# Fitting a minibinder to a Mut7-C RNase domain

Burying a hydrophobic surface is harder when charged groups run through it, because any charge that loses its water needs another partner. The site on this target, a Mut7-C RNase domain-containing protein from Geobacteraceae, posed that problem: aromatic and aliphatic side chains lay among arginines, a lysine and a glutamate. Every structure and binding outcome described here was computed, and none was measured.

Target sequence: MERKFIADTMLGKLARWLRIIGCDVEYYPDMDDAELVERAAREGRLILTRDTLLIRRRKARGNHFFVEGDHFRDQLRQVLKAFAIDPFERFLTRCLECNEPLLGIEKAAVRERVPPYVFASRETFRTCPSCDRIYWGATHRVGMAEEIARILDVKP

Starting binder, a helical protein of 78 residues: NEDEKKLLELVLDIIKSIYEAAAKHPDNKEKWEIFYSYEGRILAVAMEALEKGEPGSPEAIEKLVDLGGMAQLEILVN

Predicted starting complex, target first:
Amino acid sequence: MERKFIADTMLGKLARWLRIIGCDVEYYPDMDDAELVERAAREGRLILTRDTLLIRRRKARGNHFFVEGDHFRDQLRQVLKAFAIDPFERFLTRCLECNEPLLGIEKAAVRERVPPYVFASRETFRTCPSCDRIYWGATHRVGMAEEIARILDVKP
Amino acid sequence: NEDEKKLLELVLDIIKSIYEAAAKHPDNKEKWEIFYSYEGRILAVAMEALEKGEPGSPEAIEKLVDLGGMAQLEILVN
Repeated sequence: MERKFIADTMLGKLARWLRIIGCDVEYYPDMDDAELVERAAREGRLILTRDTLLIRRRKARGNHFFVEGDHFRDQLRQVLKAFAIDPFERFLTRCLECNEPLLGIEKAAVRERVPPYVFASRETFRTCPSCDRIYWGATHRVGMAEEIARILDVKP
Repeated sequence: NEDEKKLLELVLDIIKSIYEAAAKHPDNKEKWEIFYSYEGRILAVAMEALEKGEPGSPEAIEKLVDLGGMAQLEILVN
């Protein structure tokens, strides 16, 4: 079963990158600690946090992962390792802004919504049902894994 | 030759696309650093294909398109 997360306000960039990797991560930039902890418990989400006071709350003590460091690549590596997450398997299957699973969309519908070279070179497109952003993946080349590894600073 | 023209047009289309993504946030230094890094890599891939006499190489073209997509994604996320 896929684990679900909620990130504290200090971890916005981490949350966005985890979503790009296909993880279900809620993030609310203005939510206070009490509401975050309560929502995590209500929704069955593990709390990702750097806040040493937040983890002392009763509903957070058994339901958090403390993330060390200020740089998102180090933070991401901790999460990937701790939960054995494959950064390649579900890459670009979830909207980075809305945390929604992406849906297929017909190529004809995106002609004027993507750069011309993208439309000319890709056959498969996905869209967020909430914000309508269009996503497209790389080809089925081994080189895709190398670029993901470089961006995330992880081993392929 | 026609393959060289197509390669140049592809490179310019890609660079324009990622430039426009960075330009939506003109004061964001990190997004511009990402743009310039990808610009250099894209140009290097294109130059290598030309030096090998292979401007129509499917491998080079696919790499360029993938770099463009990853650049736009990295600019968006960071």

In each round, a script made replacements in the reference, meaning the best design so far.

## Round 1: E62R/L73F

In the binder's third helix, E62 formed a salt bridge with target R122, and L73 packed against target I20, F91 and L92. The E62R/L73F variant showed far poorer predicted binding. No reliable placement on the target emerged, so its contacts could not be read. Charge repulsion and crowding by the new ring were both plausible causes.

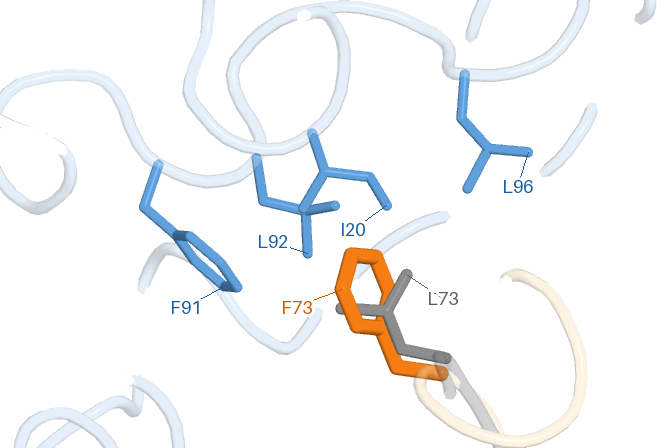
L73F near target I20, F91, L92 and L96, with the old side chain gray, the new one orange and target residues blue. Each close-up shows one of several predicted models, with close polar atoms joined by dashes; the description keeps to bonds found in a majority of the models.

## Round 2: D66S

Binder D66, also in the third helix, paired with target R122 and lay against A138. Predicted affinity for D66S stayed about level with the reference, which was retained. The serine only grazed R122, suggesting that this salt bridge contributed little, perhaps because water competed for both charges.

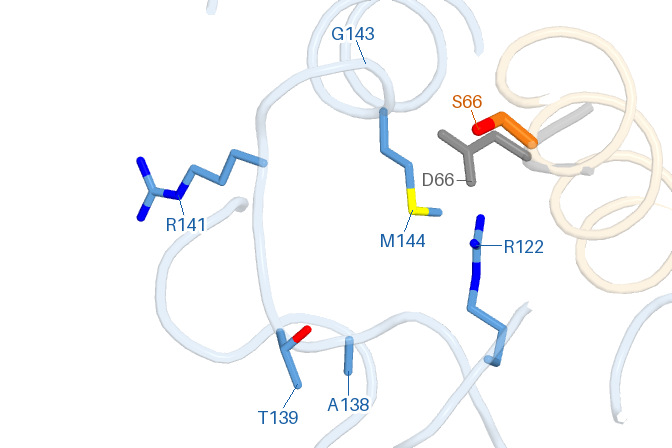
D66S with target R122, A138 and T139.

## Round 3: N78F

The binder's terminal residue, N78, rested on target K13 and W17 and hydrogen-bonded to the latter. N78F was expected to bind far more weakly than the reference. The phenylalanine touched target K13 and F72 but left W17. Its ring could not accept the indole's hydrogen bond as an amide could, which probably contributed to the loss.

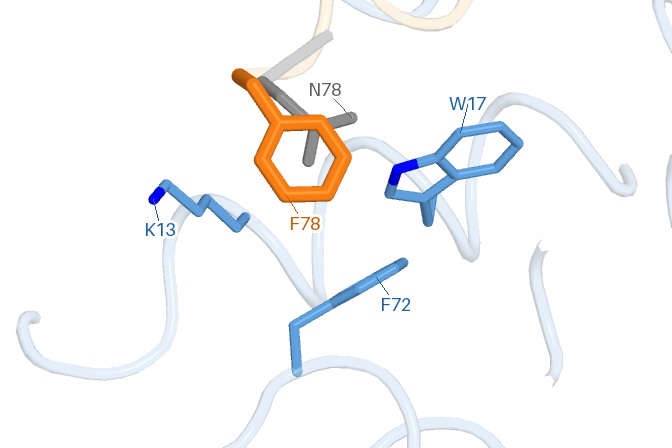
N78F with target K13, W17 and F72.

## Round 4: G68L

G68, in the binder's third helix, only brushed target Y117. Leucine here made essentially no difference to predicted binding, and the reference stood. L68 reached target W136, but binder S17 lost its contact with target P115 and other contacts shifted. Gains and losses may have cancelled.

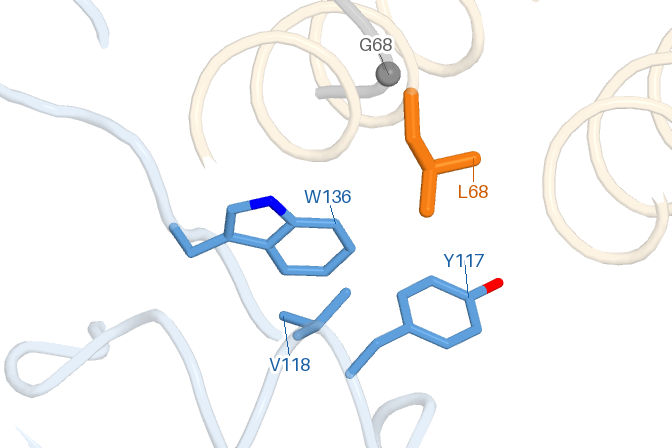
G68L with target Y117, V118 and W136.

## Round 5: D13S

In the binder's first helix, D13 packed on target P116 and Y117 and hydrogen-bonded to the Y117 backbone. Following D13S, the binder was predicted to bind about as tightly as the reference, and the replacement was not kept. Serine preserved only the packing on Y117, so the other interactions appeared dispensable.

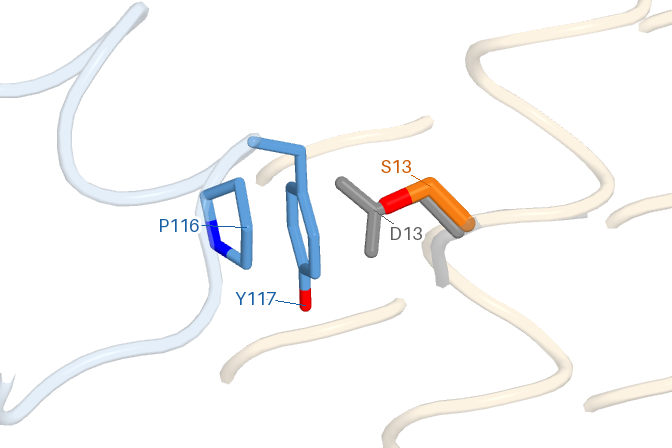
D13S with target P116 and Y117.

## Round 6: Y38L/L76F

Y38, in the binder's second helix, hydrogen-bonded to target R150. L76, near the end of the third, packed on target L96 and R133 and made a backbone hydrogen bond to R16. Judged against the reference, the Y38L/L76F variant's modelled hold was far looser. L38 had no lasting target contact, while F76 added target E97 but lost the R16 bond. Either the missing hydroxyl or the bulkier ring could have been responsible.

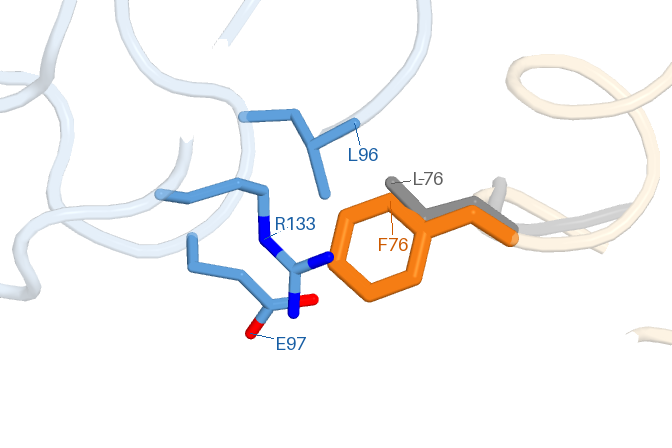
L76F with target L96, E97 and R133.

## Round 7: E39L/Q72H

Binder E39, in the second helix, had no persistent target contact, while Q72, in the third, lay against target W136. The E39L/Q72H variant showed better predicted binding and became the reference. L39 remained off the interface, H72 stayed on W136, and binder D66 gained hydrogen bonds to target T139. An imidazole may have suited the indole better, or leucine may have stabilized the binder's helix; the pair could not be separated.

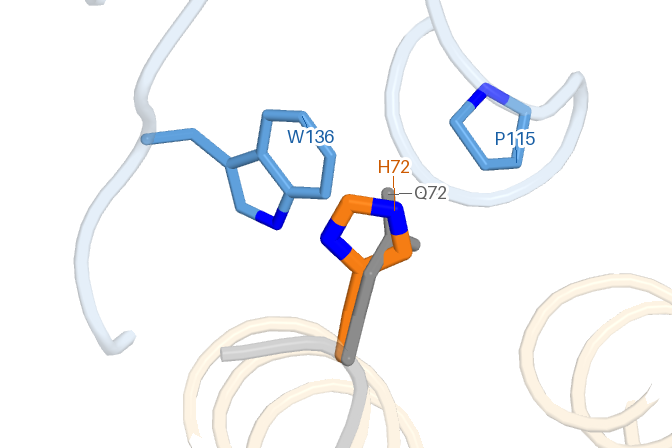
Q72H with target P115 and W136.

## Round 8: R41A/L73F

R41, in the binder's second helix, formed a salt bridge with target E147 and lay against the like-charged R150. Binder L73 sat on target I20, F91 and L92. Predicted affinity for R41A/L73F declined from the reference.

A41 lost touch with the target, and binder K63 also lost its bridge to E147. F73 touched target W17 and I20 instead of F91 and L92. Abandoning E147 and shifting the hydrophobic contact were both possible costs.

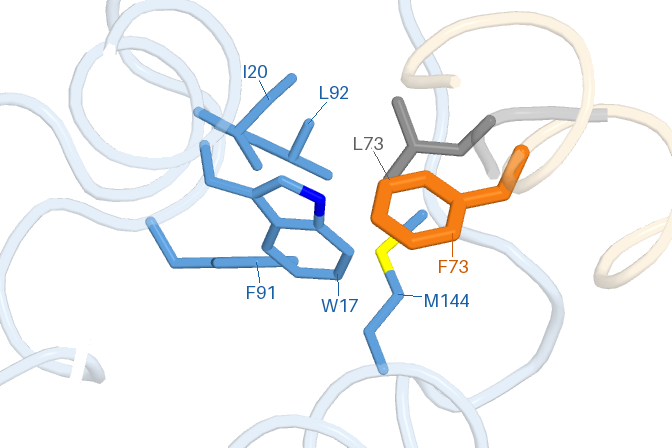
L73F with target W17, I20, F91 and L92.

## Round 9: V65L

V65, in the binder's third helix, packed on target Y117 and S121. The V65L variant was predicted to bind more weakly than the reference. Leucine kept both partners, while binder D13 lost its contact with target P116 and its bond to the Y117 backbone. Since D13S had tolerated those losses, the contacts did not readily explain the decline.

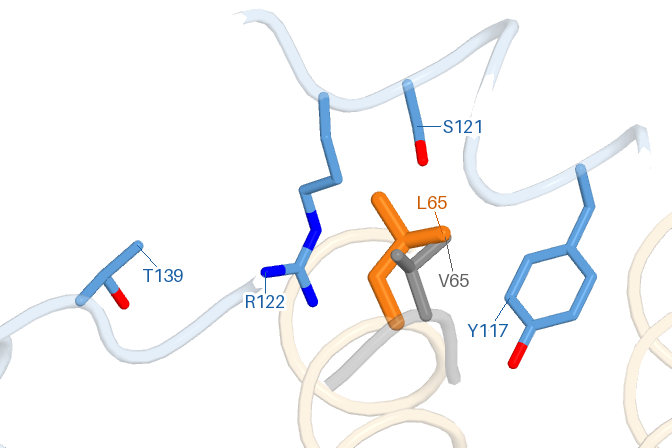
V65L with target Y117, S121 and R122.

## Round 10: L73M/L76F

Binder L73 occupied the target's I20, F91 and L92 patch, and L76 lay on target L96 and R133. Replacing them together with methionine and phenylalanine hurt predicted binding severely. M73 traded target L92 for W17, while F76 again reached E97, this time with a backbone bond to R16. Both F76 variants had fared very poorly, hinting at a bad fit for the ring, although neither isolated it.

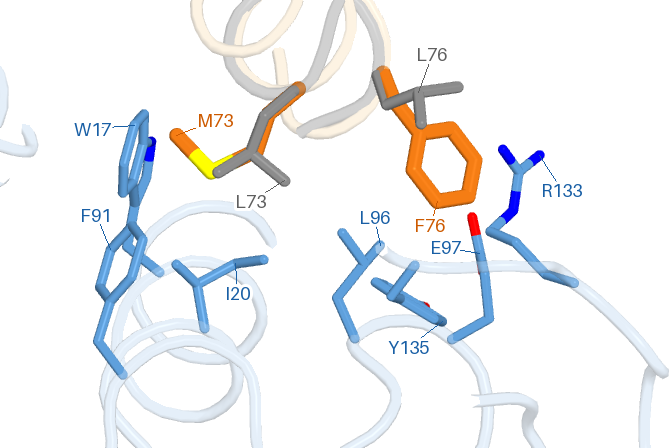
L73M/L76F with target W17, I20, F91, L96, E97 and R133.

## Round 11: G69D

G69, midway along the binder's third helix, made only glancing contact with target Y117 and W136. Following G69D, the binder was predicted to bind more tightly, and this variant became the reference.

The aspartate formed a salt bridge with target R122, hydrogen-bonded to Y117 and W136, and packed on W136. Its backbone also bonded to Y117, and binder D66 and M70 gained contact with target M144. A short carboxylate apparently suited a space lined with hydrogen-bond donors and a positive charge, which could repay the cost of shedding water.

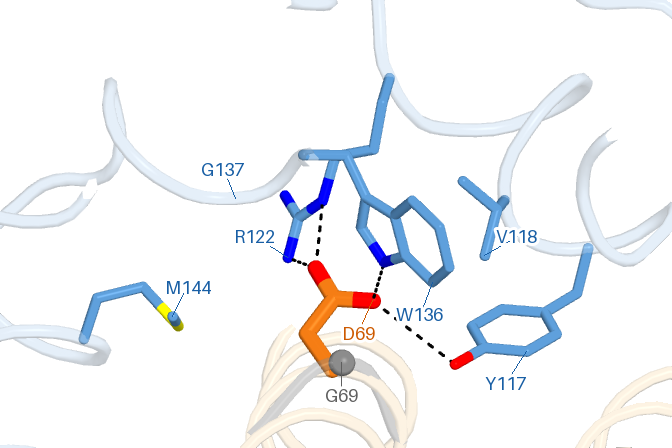
G69D with target Y117, R122, W136 and M144.

## Round 12: M70W/V77E

In the binder's third helix, M70 packed on target M144, E147, I148 and I151. V77 lay against target R16, W17 and I20, with a backbone bond to R16. Compared with the reference, the M70W/V77E variant's computed hold was far looser.

W70 reached target F91 but left M144 and I148. E77 kept the valine's partners and added a salt bridge to R16 and a hydrogen bond to W17. These may not have repaid placing a charge beside I20, or the rigid tryptophan may have fitted poorly.

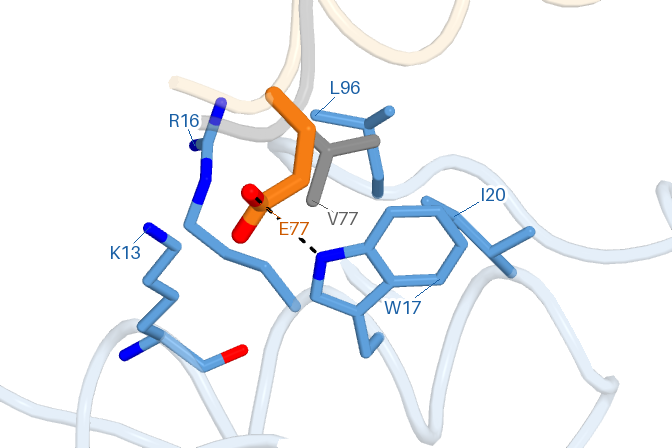
V77E with target K13, R16, W17 and I20.

## Round 13: I14V/N78R

I14, in the binder's first helix, packed on target Y117, and binder N78 touched and hydrogen-bonded to target W17. The I14V/N78R variant showed poorer predicted binding. V14 still met Y117, although binder D69 and H72 lost their interactions with it. Like F78 earlier, R78 left W17 for target K13 and F72, and it also brought positive charge near target K13 and R73. Losing W17 was a plausible shared cause, though I14V may have contributed.

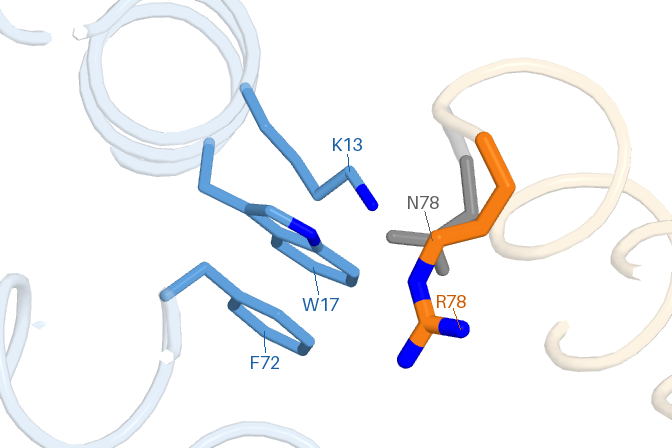
N78R with target K13, W17 and F72.

## Round 14: L10M/D69Q

L10, in the binder's first helix, just grazed target Y117, while binder D69 linked target Y117, R122 and W136. Predicted affinity for L10M/D69Q fell below the reference. M10 remained peripheral. Q69 hydrogen-bonded to R122 and the W136 backbone, but lacked the salt bridge and the bonds to Y117. The longer, neutral amide was the likelier cause, although it was not tested alone.

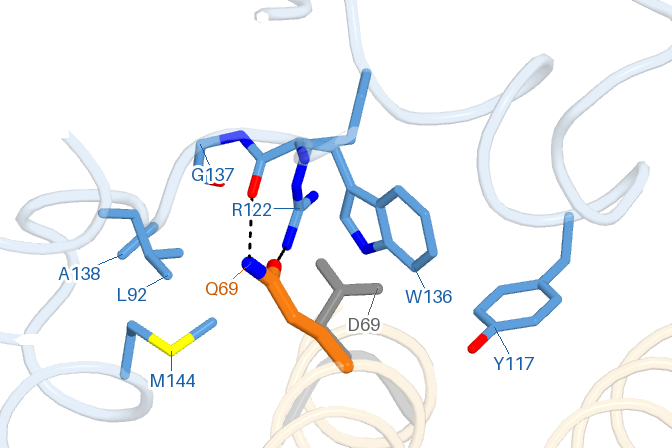
D69Q with target Y117, R122, W136 and M144.

## Round 15: V65E

Binder V65 still rested on target Y117 and S121. V65E was expected to bind more weakly than the reference. Glutamate gained a salt bridge with target R141 but left Y117. Together with V65L, this suggested that the position favored a particular nonpolar shape, perhaps one branched close to the backbone.

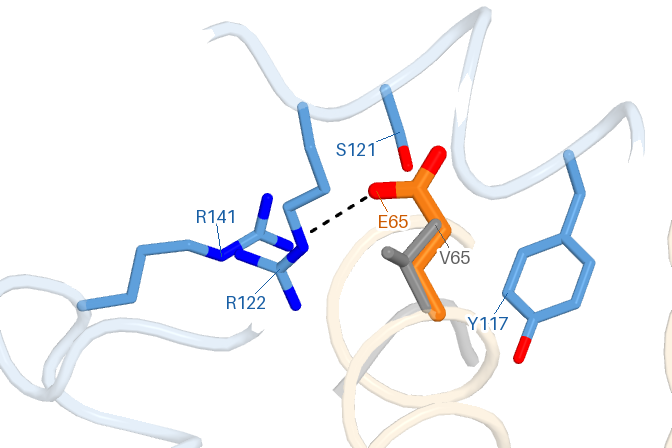
V65E with target Y117, S121 and R141.

## Round 16: V65I/L76E

Binder V65 contacted target Y117 and S121, while L76 packed on target L96 and R133 and bonded through its backbone to R16. Together, V65I/L76E left predicted binding about the same, and the reference was retained. I65, branched like valine, kept both partners. E76 kept the R16 bond and exchanged its packing for a salt bridge with R133. Both replacements may have been tolerated, or their effects may have offset each other.

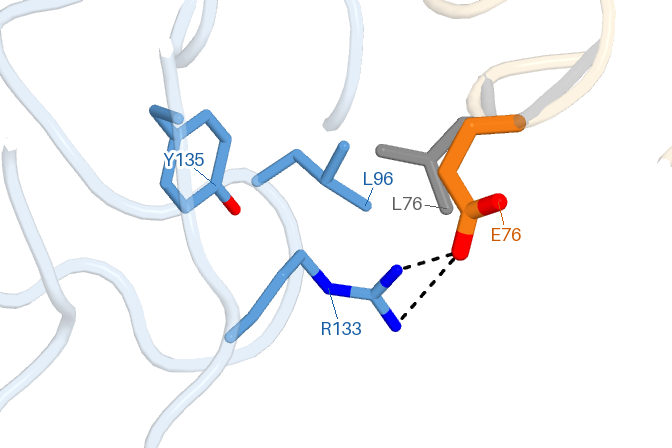
L76E with target L96, R133 and Y135.

## The best design

The best design carried E39L/G69D/Q72H. Its predicted binding was far better than that of the starting binder, and its interface was modelled with confidence.

Final sequence: NEDEKKLLELVLDIIKSIYEAAAKHPDNKEKWEIFYSYLGRILAVAMEALEKGEPGSPEAIEKLVDLGDMAHLEILVN

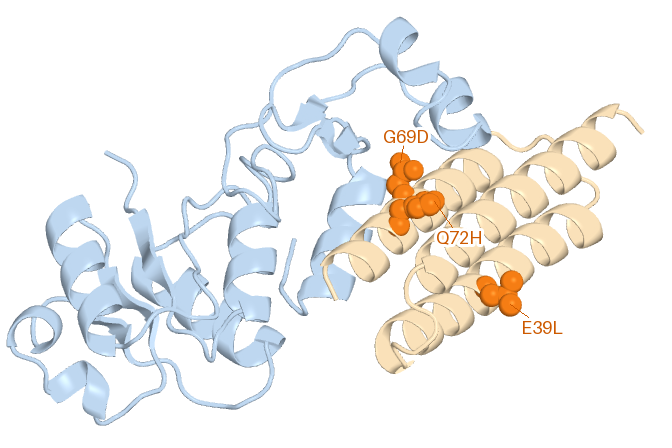
The whole final complex, with the target pale blue, the binder pale orange and side chains that differ from the start as orange spheres.

## What the predictions favored at this site

The binder's third helix carried most of the interface. The clearest gain came from aspartate at binder position 69, among target Y117, R122 and W136. Histidine at 72, against Y117 and W136, was favored together with leucine at 39. Position 65 appeared to prefer valine or isoleucine against Y117, and position 78 an asparagine bonded to target W17.

The predictions also supported keeping binder M70, L73 and V77 on the target's hydrophobic surface, R41 near target E147 and the branched I14 on Y117, although that evidence came only from paired replacements. Binder positions 13, 66 and 68 tolerated the changes tried, and position 76 accepted glutamate beside target R133 when paired with V65I.

Designs with new aromatic rings at binder positions 70, 73, 76 or 78, or with arginine at 62 or 78, were disfavored. So were those with glutamate at 65 or 77, despite their new salt bridges. The predictions favored adding charge where a short side chain could meet several polar partners while leaving the nonpolar packing intact.